# Reading a nanobody interface with dihydrolipoamide acyltransferase

The starting design was a 118-residue nanobody that sat against a bacterial dihydrolipoamide acyltransferase, using its CDR2 and CDR3 loops and part of its framework. The target sequence may represent a single domain of the enzyme.

Target: MATEIRIPKLGMSATEMTLVEWMFGDGEEVAKGDVIYTVETDKSTTEIEAQASGTIHPTGEEGKVYKVGDLIGTID

Starting nanobody: QVQLQESGGGLVQAGGSLRLSCAASGSSISNRDGGWYRQAPGKEREFVAAIDKSGLKGYADSVKGRFTISRDNAKNTVYLQMNSLKPEDTAVYYCAVDEPGSLIWDYWGQGTQVTVSS

Residues are numbered sequentially along each chain, without an antibody numbering scheme. All structures and effects described here were predicted by computation and judged at the interface, not measured.

In CDR2, Lys57 and Tyr59 made backbone hydrogen bonds with the target strand carrying Glu47 and Glu49, while Leu56 rested on the target's Pro8, Ile48 and Gln51. CDR3 gathered around the target's Lys9, which formed a salt bridge with the binder's Asp98. Framework residues covered the target's Leu10 and Met12 and paired with its Lys43 and Glu47.

Each variant was built on, and compared with, the best design so far, called the reference. Mutations always refer to the nanobody.

## 1. K57R and D98N

The calculation disfavored K57R with D98N. In the reference, Lys57 had bonded to the target's Glu49 through its backbone, which arginine could in principle also do. Asparagine, however, lacks the charge with which Asp98 had paired with the target's Lys9. Losing that salt bridge was a plausible cause, but the variant could not be placed reliably enough to check.

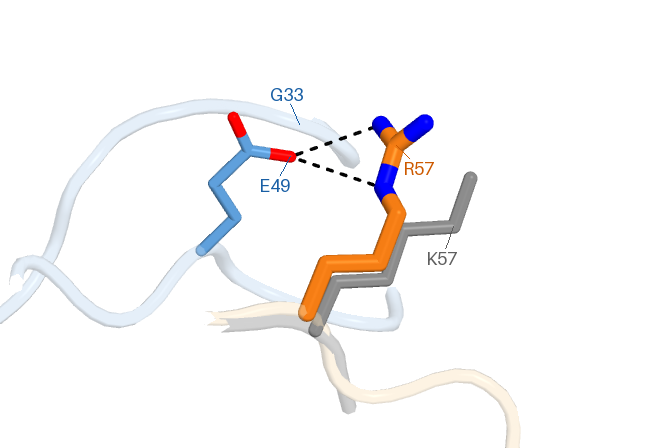
The K57R site near target Gly33 and Glu49, with the old side chain in gray, the new one in orange and target residues in blue. These views use one predicted model apiece and draw its polar contacts as dashes; some don't hold up in repeat predictions, and the text doesn't count them.

## 2. L56K and L103W

Predicted binding was weaker with L56K and L103W, and the binding arrangement became uncertain. Both leucines had made packing contacts, Leu56 with the target's Pro8, Ile48 and Gln51, and Leu103 with its Thr15 and Val68. Lysine may have brought charge into a largely nonpolar spot, or tryptophan may have been too bulky.

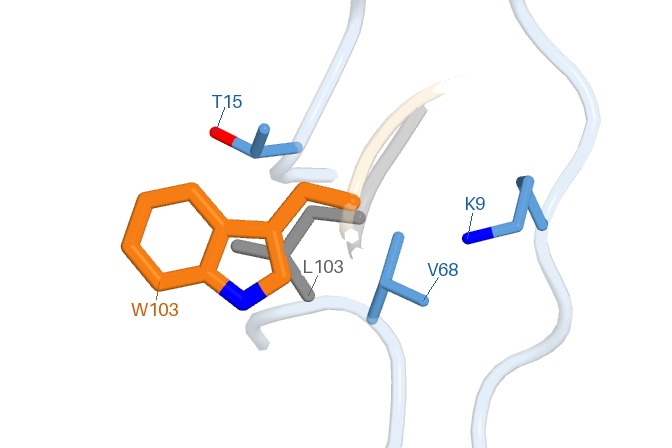
L103W with target Lys9, Thr15 and Val68, the variant laid onto the earlier design's pose.

## 3. G58S and D98Y

With G58S and D98Y, the modelled interface deteriorated. Gly58 had only grazed the target strand from Thr46 to Ile48, and serine added a side chain there. Tyrosine removed the negative charge facing the target's Lys9. No dependable model of the complex emerged to separate these effects.

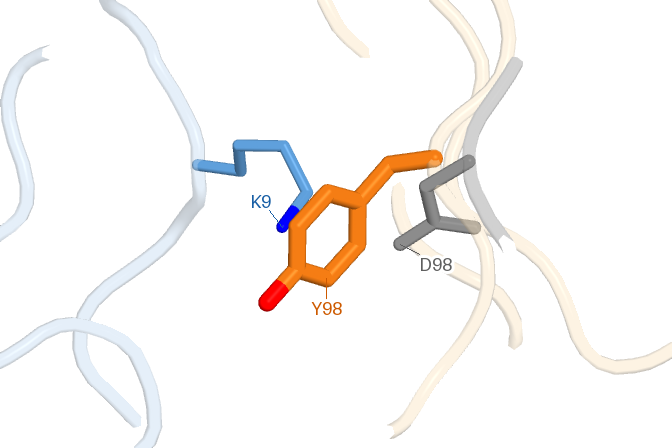
D98Y and target Lys9, the variant laid onto the earlier design's pose.

## 4. D98I and L103F

Combining D98I and L103F lowered predicted affinity. Isoleucine could not form the salt bridge with the target's Lys9, and phenylalanine put a ring where leucine had met the target's Thr15 and Val68. The new contacts were unresolved, so neither mutation could be judged alone.

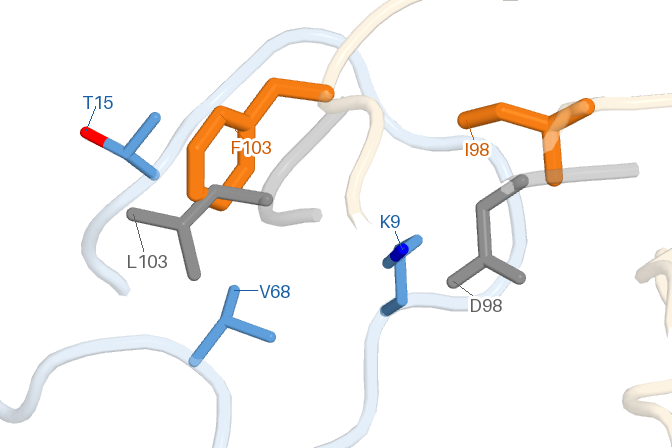
L103F and D98I with target Lys9, Thr15 and Val68.

## 5. S54I and Y59F

S54I with Y59F was disfavored, and the nanobody found no convincing placement. Isoleucine lacks the hydroxyl with which Ser54 had hydrogen-bonded to the target's Gln51. Phenylalanine retained the ring that had lain against the target's Glu49, but it too lacks a hydroxyl. Either loss could have mattered.

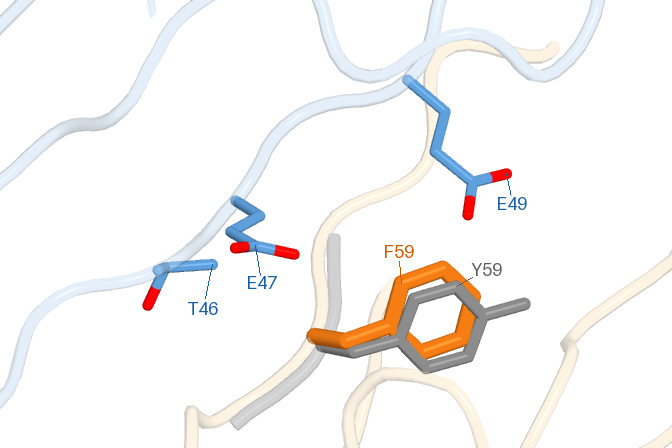
Y59F beside target Thr46, Glu47 and Glu49.

## 6. A50K and D98E

A50K and D98E together weakened predicted binding. In CDR2, Ala50 had made only slight contact with the target's Lys9 and Leu10, so a lysine there may have been repelled by Lys9. Glutamate preserved the charge at binder position 98 but lengthened its reach, possibly upsetting the salt bridge. The pose was too uncertain to test either idea.

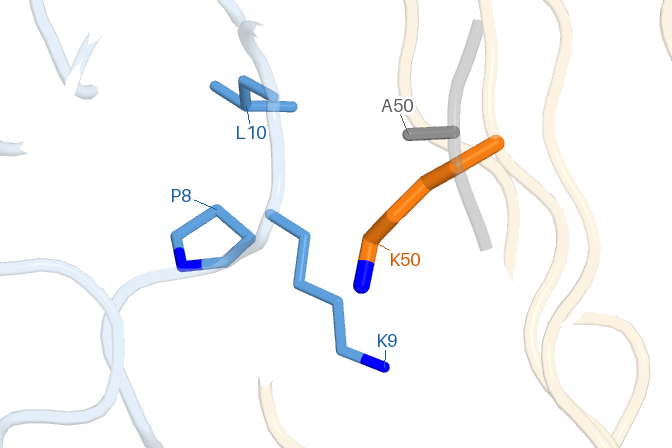
A50K near target Pro8, Lys9 and Leu10.

## 7. Y59H

The modelled interface improved with Y59H, which became the reference. Tyr59 had made a backbone hydrogen bond with the target's Glu47 and leaned on Glu49, whereas the smaller histidine only brushed those residues and Thr46. The binder's Lys57 now lay against Glu49, and its Leu56 lost contact with the target's Pro8.

This single mutation accounted for the gain, yet the contacts did not readily explain it, since more was visibly lost than added.

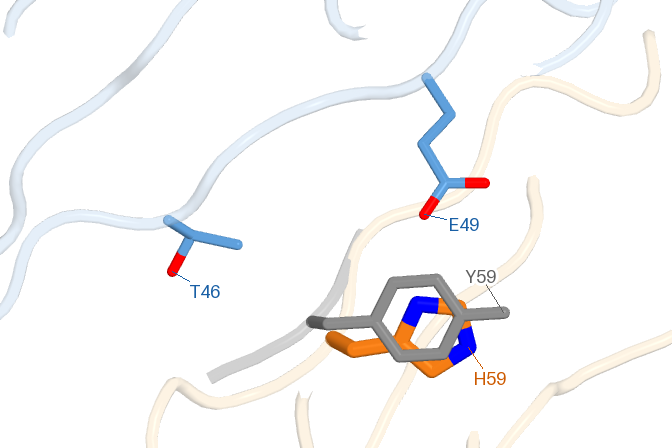
Y59H beside target Thr46 and Glu49.

## 8. K57A and L103P

Predicted affinity fell sharply with K57A and L103P, leaving no trustworthy pose. Alanine removed most of the side chain that had rested on the target's Glu49. Leu103 had made a backbone hydrogen bond to the target's Lys9, and proline, which has no amide hydrogen and restricts the backbone, may have distorted that part of CDR3.

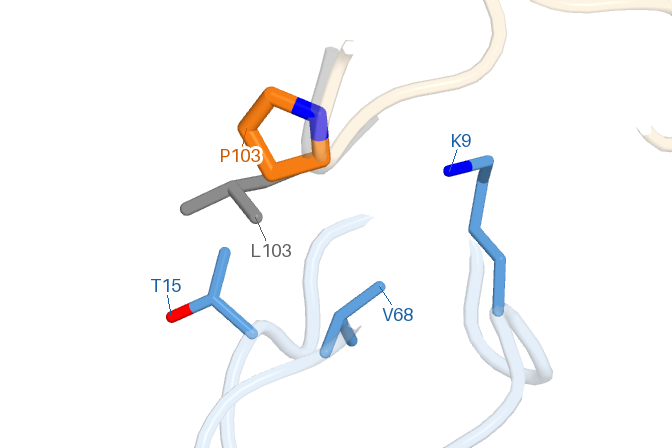
L103P with target Lys9, Thr15 and Val68.

## 9. K57E and L103A

The calculation strongly disfavored K57E with L103A. The first mutation put a negative charge next to the target's Glu49, and the second trimmed the side chain that had reached its Thr15 and Val68. Repulsion and lost packing were both reasonable explanations, though the complex was too poorly defined to confirm them.

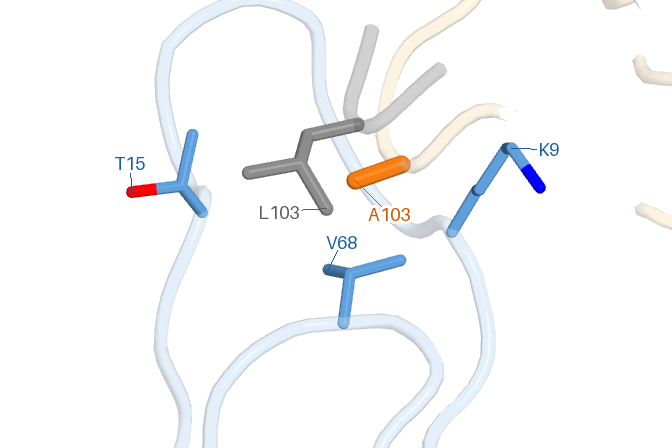
L103A with target Lys9, Thr15 and Val68.

## 10. L56I and I104M

L56I and I104M gave weaker predicted binding. Leu56 had touched the target's Ile48 and Gln51, but isoleucine, which branches closer to the backbone, kept only Gln51. In CDR3, Met104 skimmed the target's Lys9 and Met12, little more than Ile104 had done.

The binder's His59 and Asp61 gained backbone hydrogen bonds with the target's Glu47 and Thr45, respectively. Meanwhile, Ser54 lost its bond to the target's Gln51, and Asp98 and Leu103 lost packing and a backbone bond, respectively, with its Lys9. The additions apparently did not make up for these losses.

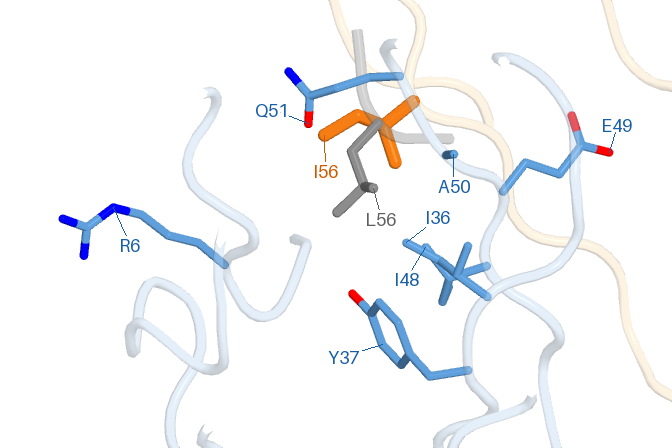
L56I amid target Arg6, Ile36, Tyr37 and Ile48 through Gln51.

## 11. L56A and S102T

The modelled interface deteriorated badly with L56A and S102T, and the docking became unreliable. Alanine was probably too short to replace leucine against the target's Ile48 and Gln51. Threonine added a branch where the backbone of Ser102 had bonded to the target's Lys9, which could also have disturbed the fit.

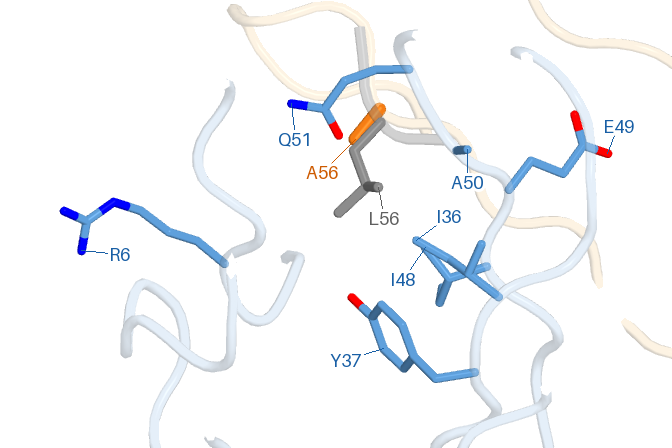
L56A amid target Arg6, Ile36, Tyr37 and Ile48 through Gln51.

## 12. H59Y and W105D

Predicted binding was much weaker for H59Y with W105D. The first mutation undid the favorable histidine. The second removed a large CDR3 ring that had lain against the target's Lys9 and hydrogen-bonded to the backbone of Gly11. Aspartate might seem a natural partner for lysine, but it offers little packing surface, and no credible pose showed such a pairing.

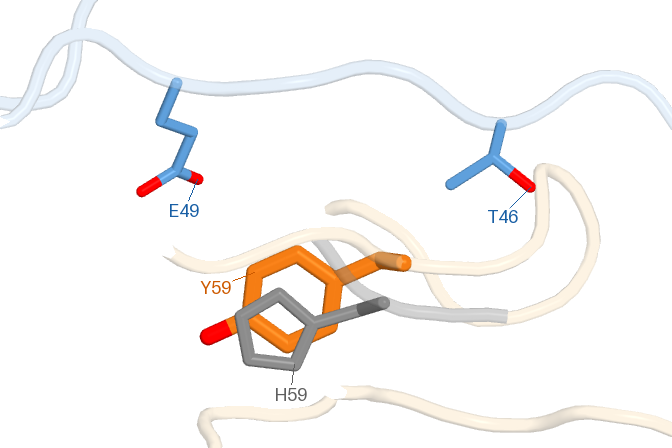
H59Y beside target Thr46 and Glu49.

## 13. S54T and L56I

S54T and L56I produced a large drop in predicted affinity, with no settled orientation on the target. Both are conservative changes, but each adds a branch near the backbone of CDR2. That may have hindered the approach to the target's Gln51 and Ile48. Isoleucine at binder position 56 had now appeared in two disfavored variants, though never alone.

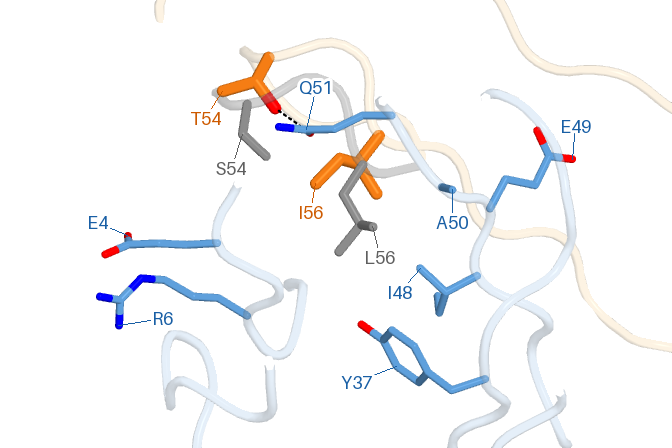
L56I and S54T with target Glu4, Arg6, Tyr37 and Ile48 through Gln51.

## 14. G55F and W105F

G55F with W105F was disfavored by the calculation. Phe55, like the glycine before it, scarcely met the target's Gln51. Phe105 stayed against the target's Lys9 but, lacking tryptophan's ring NH, lost the hydrogen bond to Gly11.

The binder's Asp33 gained a salt bridge with Lys9, and its Phe47 gained contact with the target's Thr46. However, Ser54 and Leu103 lost their hydrogen bonds to the target, and the binder's Asp61 came close to the like-charged target Glu47. Those costs seemed to prevail.

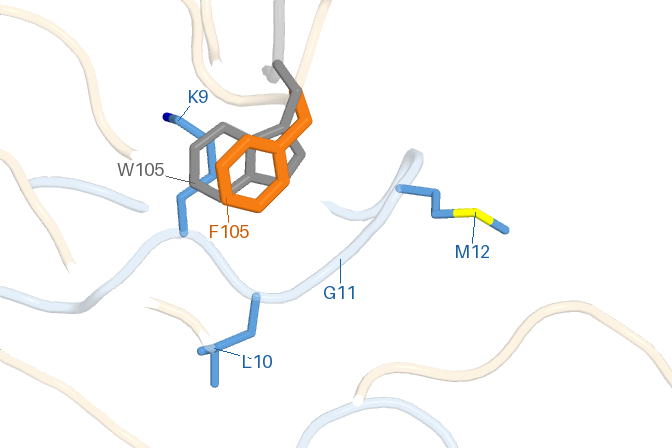
W105F with target Lys9, Leu10, Gly11 and Met12.

## 15. L56N and L103Y

With L56N and L103Y, predicted binding weakened greatly. Asparagine placed a polar amide where leucine had touched the target's Ile48, and tyrosine brought a ring and hydroxyl toward its Thr15 and Val68. Burying polar groups without partners is costly, but the placement was too doubtful to establish that this happened.

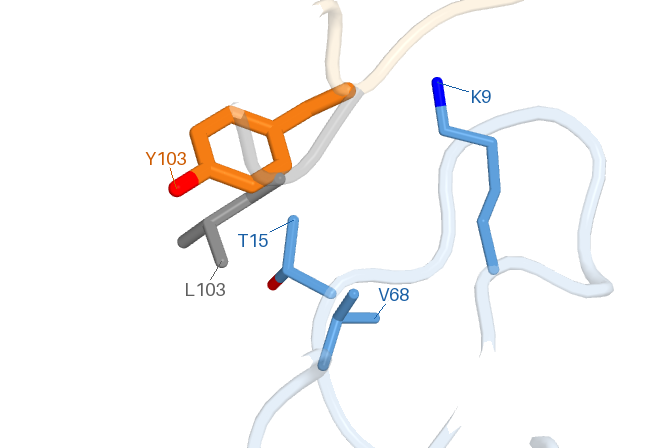
L103Y with target Lys9, Thr15 and Val68.

## 16. A50W and L103F

The calculation strongly favored A50W with L103F, and both were carried into the new reference. Where Ala50 had hardly reached the target, tryptophan lay against its Pro8, Lys9 and Ile48. Phe103 kept contact with the target's Thr15 but gave up Val68 and the backbone bond to Lys9, which now bonded to the backbone of the binder's Ile104.

Filling empty space with tryptophan was the likeliest source of the gain, although neither mutation was tested alone. L103F had also appeared in disfavored variant 4, a reminder that a pair's outcome need not describe each member.

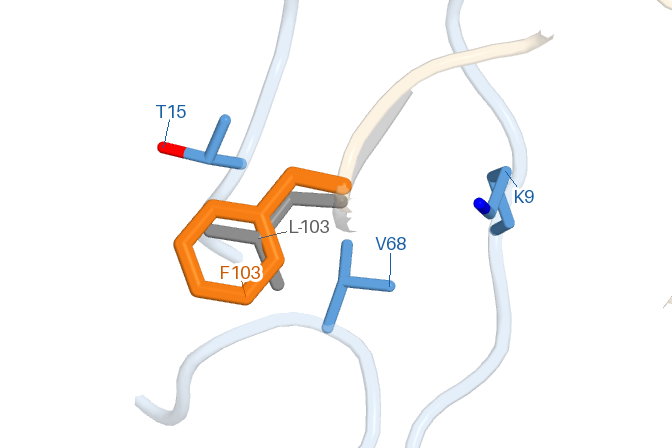
L103F with target Lys9, Thr15 and Val68.

## 17. K57T and H59Y

Predicted affinity was far lower with K57T and H59Y, and the complex could not be modelled with assurance. Threonine shortened and neutralized the side chain lying along the target's Glu49, while tyrosine again replaced the favored histidine. Both changes faced the same acidic target strand, and either could have contributed.

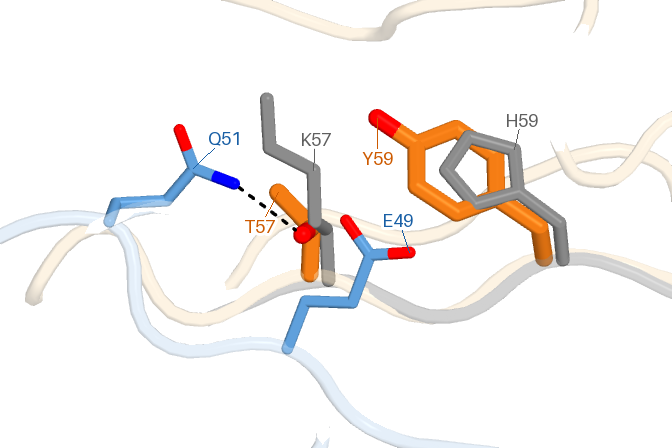
K57T and H59Y with target Glu49 and Gln51.

## 18. L56F and I104F

L56F and I104F strengthened predicted binding, and both were kept. In the reference, Leu56 had touched the target's Ile5, Ile48 and Gln51. Phenylalanine retained these and extended to Thr3, Ile36, Ala50 and Ile75, a mostly hydrophobic patch well suited to an aromatic ring. Phe104 preserved the backbone bond to the target's Lys9 and added packing with Ser13 and Thr15. Both rings gained contacts, so the credit could not be divided.

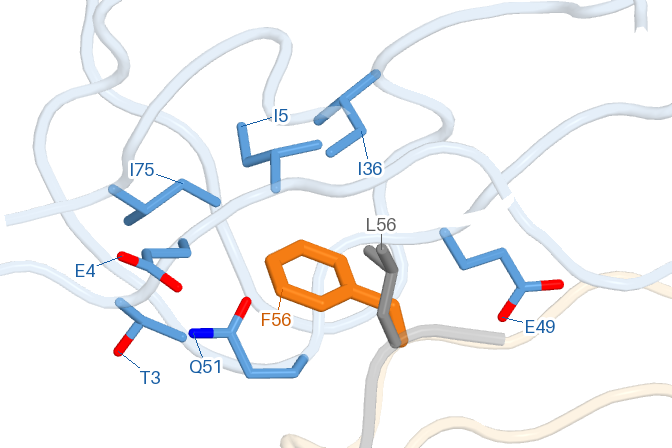
L56F with target Thr3, Glu4, Ile5, Ile36, Glu49, Gln51 and Ile75.

## The resulting design

Variant 18 was the best design overall, carrying A50W, L56F, Y59H, L103F and I104F. Its interface was predicted with confidence, and the calculation favored it by a wide margin over the start.

Final nanobody: QVQLQESGGGLVQAGGSLRLSCAASGSSISNRDGGWYRQAPGKEREFVAWIDKSGFKGHADSVKGRFTISRDNAKNTVYLQMNSLKPEDTAVYYCAVDEPGSFFWDYWGQGTQVTVSS

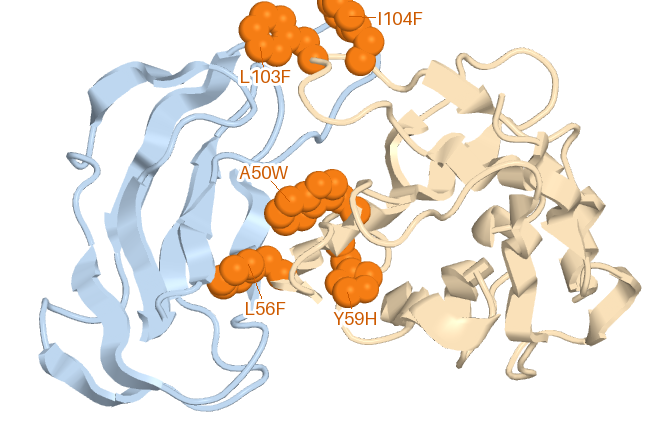
The whole final complex, with the target in pale blue, the binder in pale orange and side chains that differ from the start as orange spheres.

## What this target wants from a binder

The predictions favor aromatic side chains that reach available nonpolar surface. In CDR2, Trp50 covered the target's Pro8, Lys9, Leu10 and Ile48, and Phe56 covered the patch around its Ile5, Ile36 and Ile75. In CDR3, Phe103 and Phe104 met the target's Thr15. Bulk alone was not enough, as Phe55 added no real contact.

They also favor keeping the arrangement around the target's Lys9: a salt bridge from Asp98, backbone hydrogen bonds from binder positions 102 and 104, and packing from Trp105. Along the target's acidic strand, they favor Lys57 against Glu49, Lys64 paired with Glu47, and histidine over tyrosine at binder position 59. In the framework, Tyr37, Arg45 and Trp108 enclosed the target's Met12, and Phe47 covered its Leu10.

The calculations argue against replacing the binder's Asp98, Lys57 or Trp105, and against small, polar or beta-branched residues at its position 56. These cautions all rest on paired mutations, so they are less certain than the predicted preference for His59, the only change tested alone.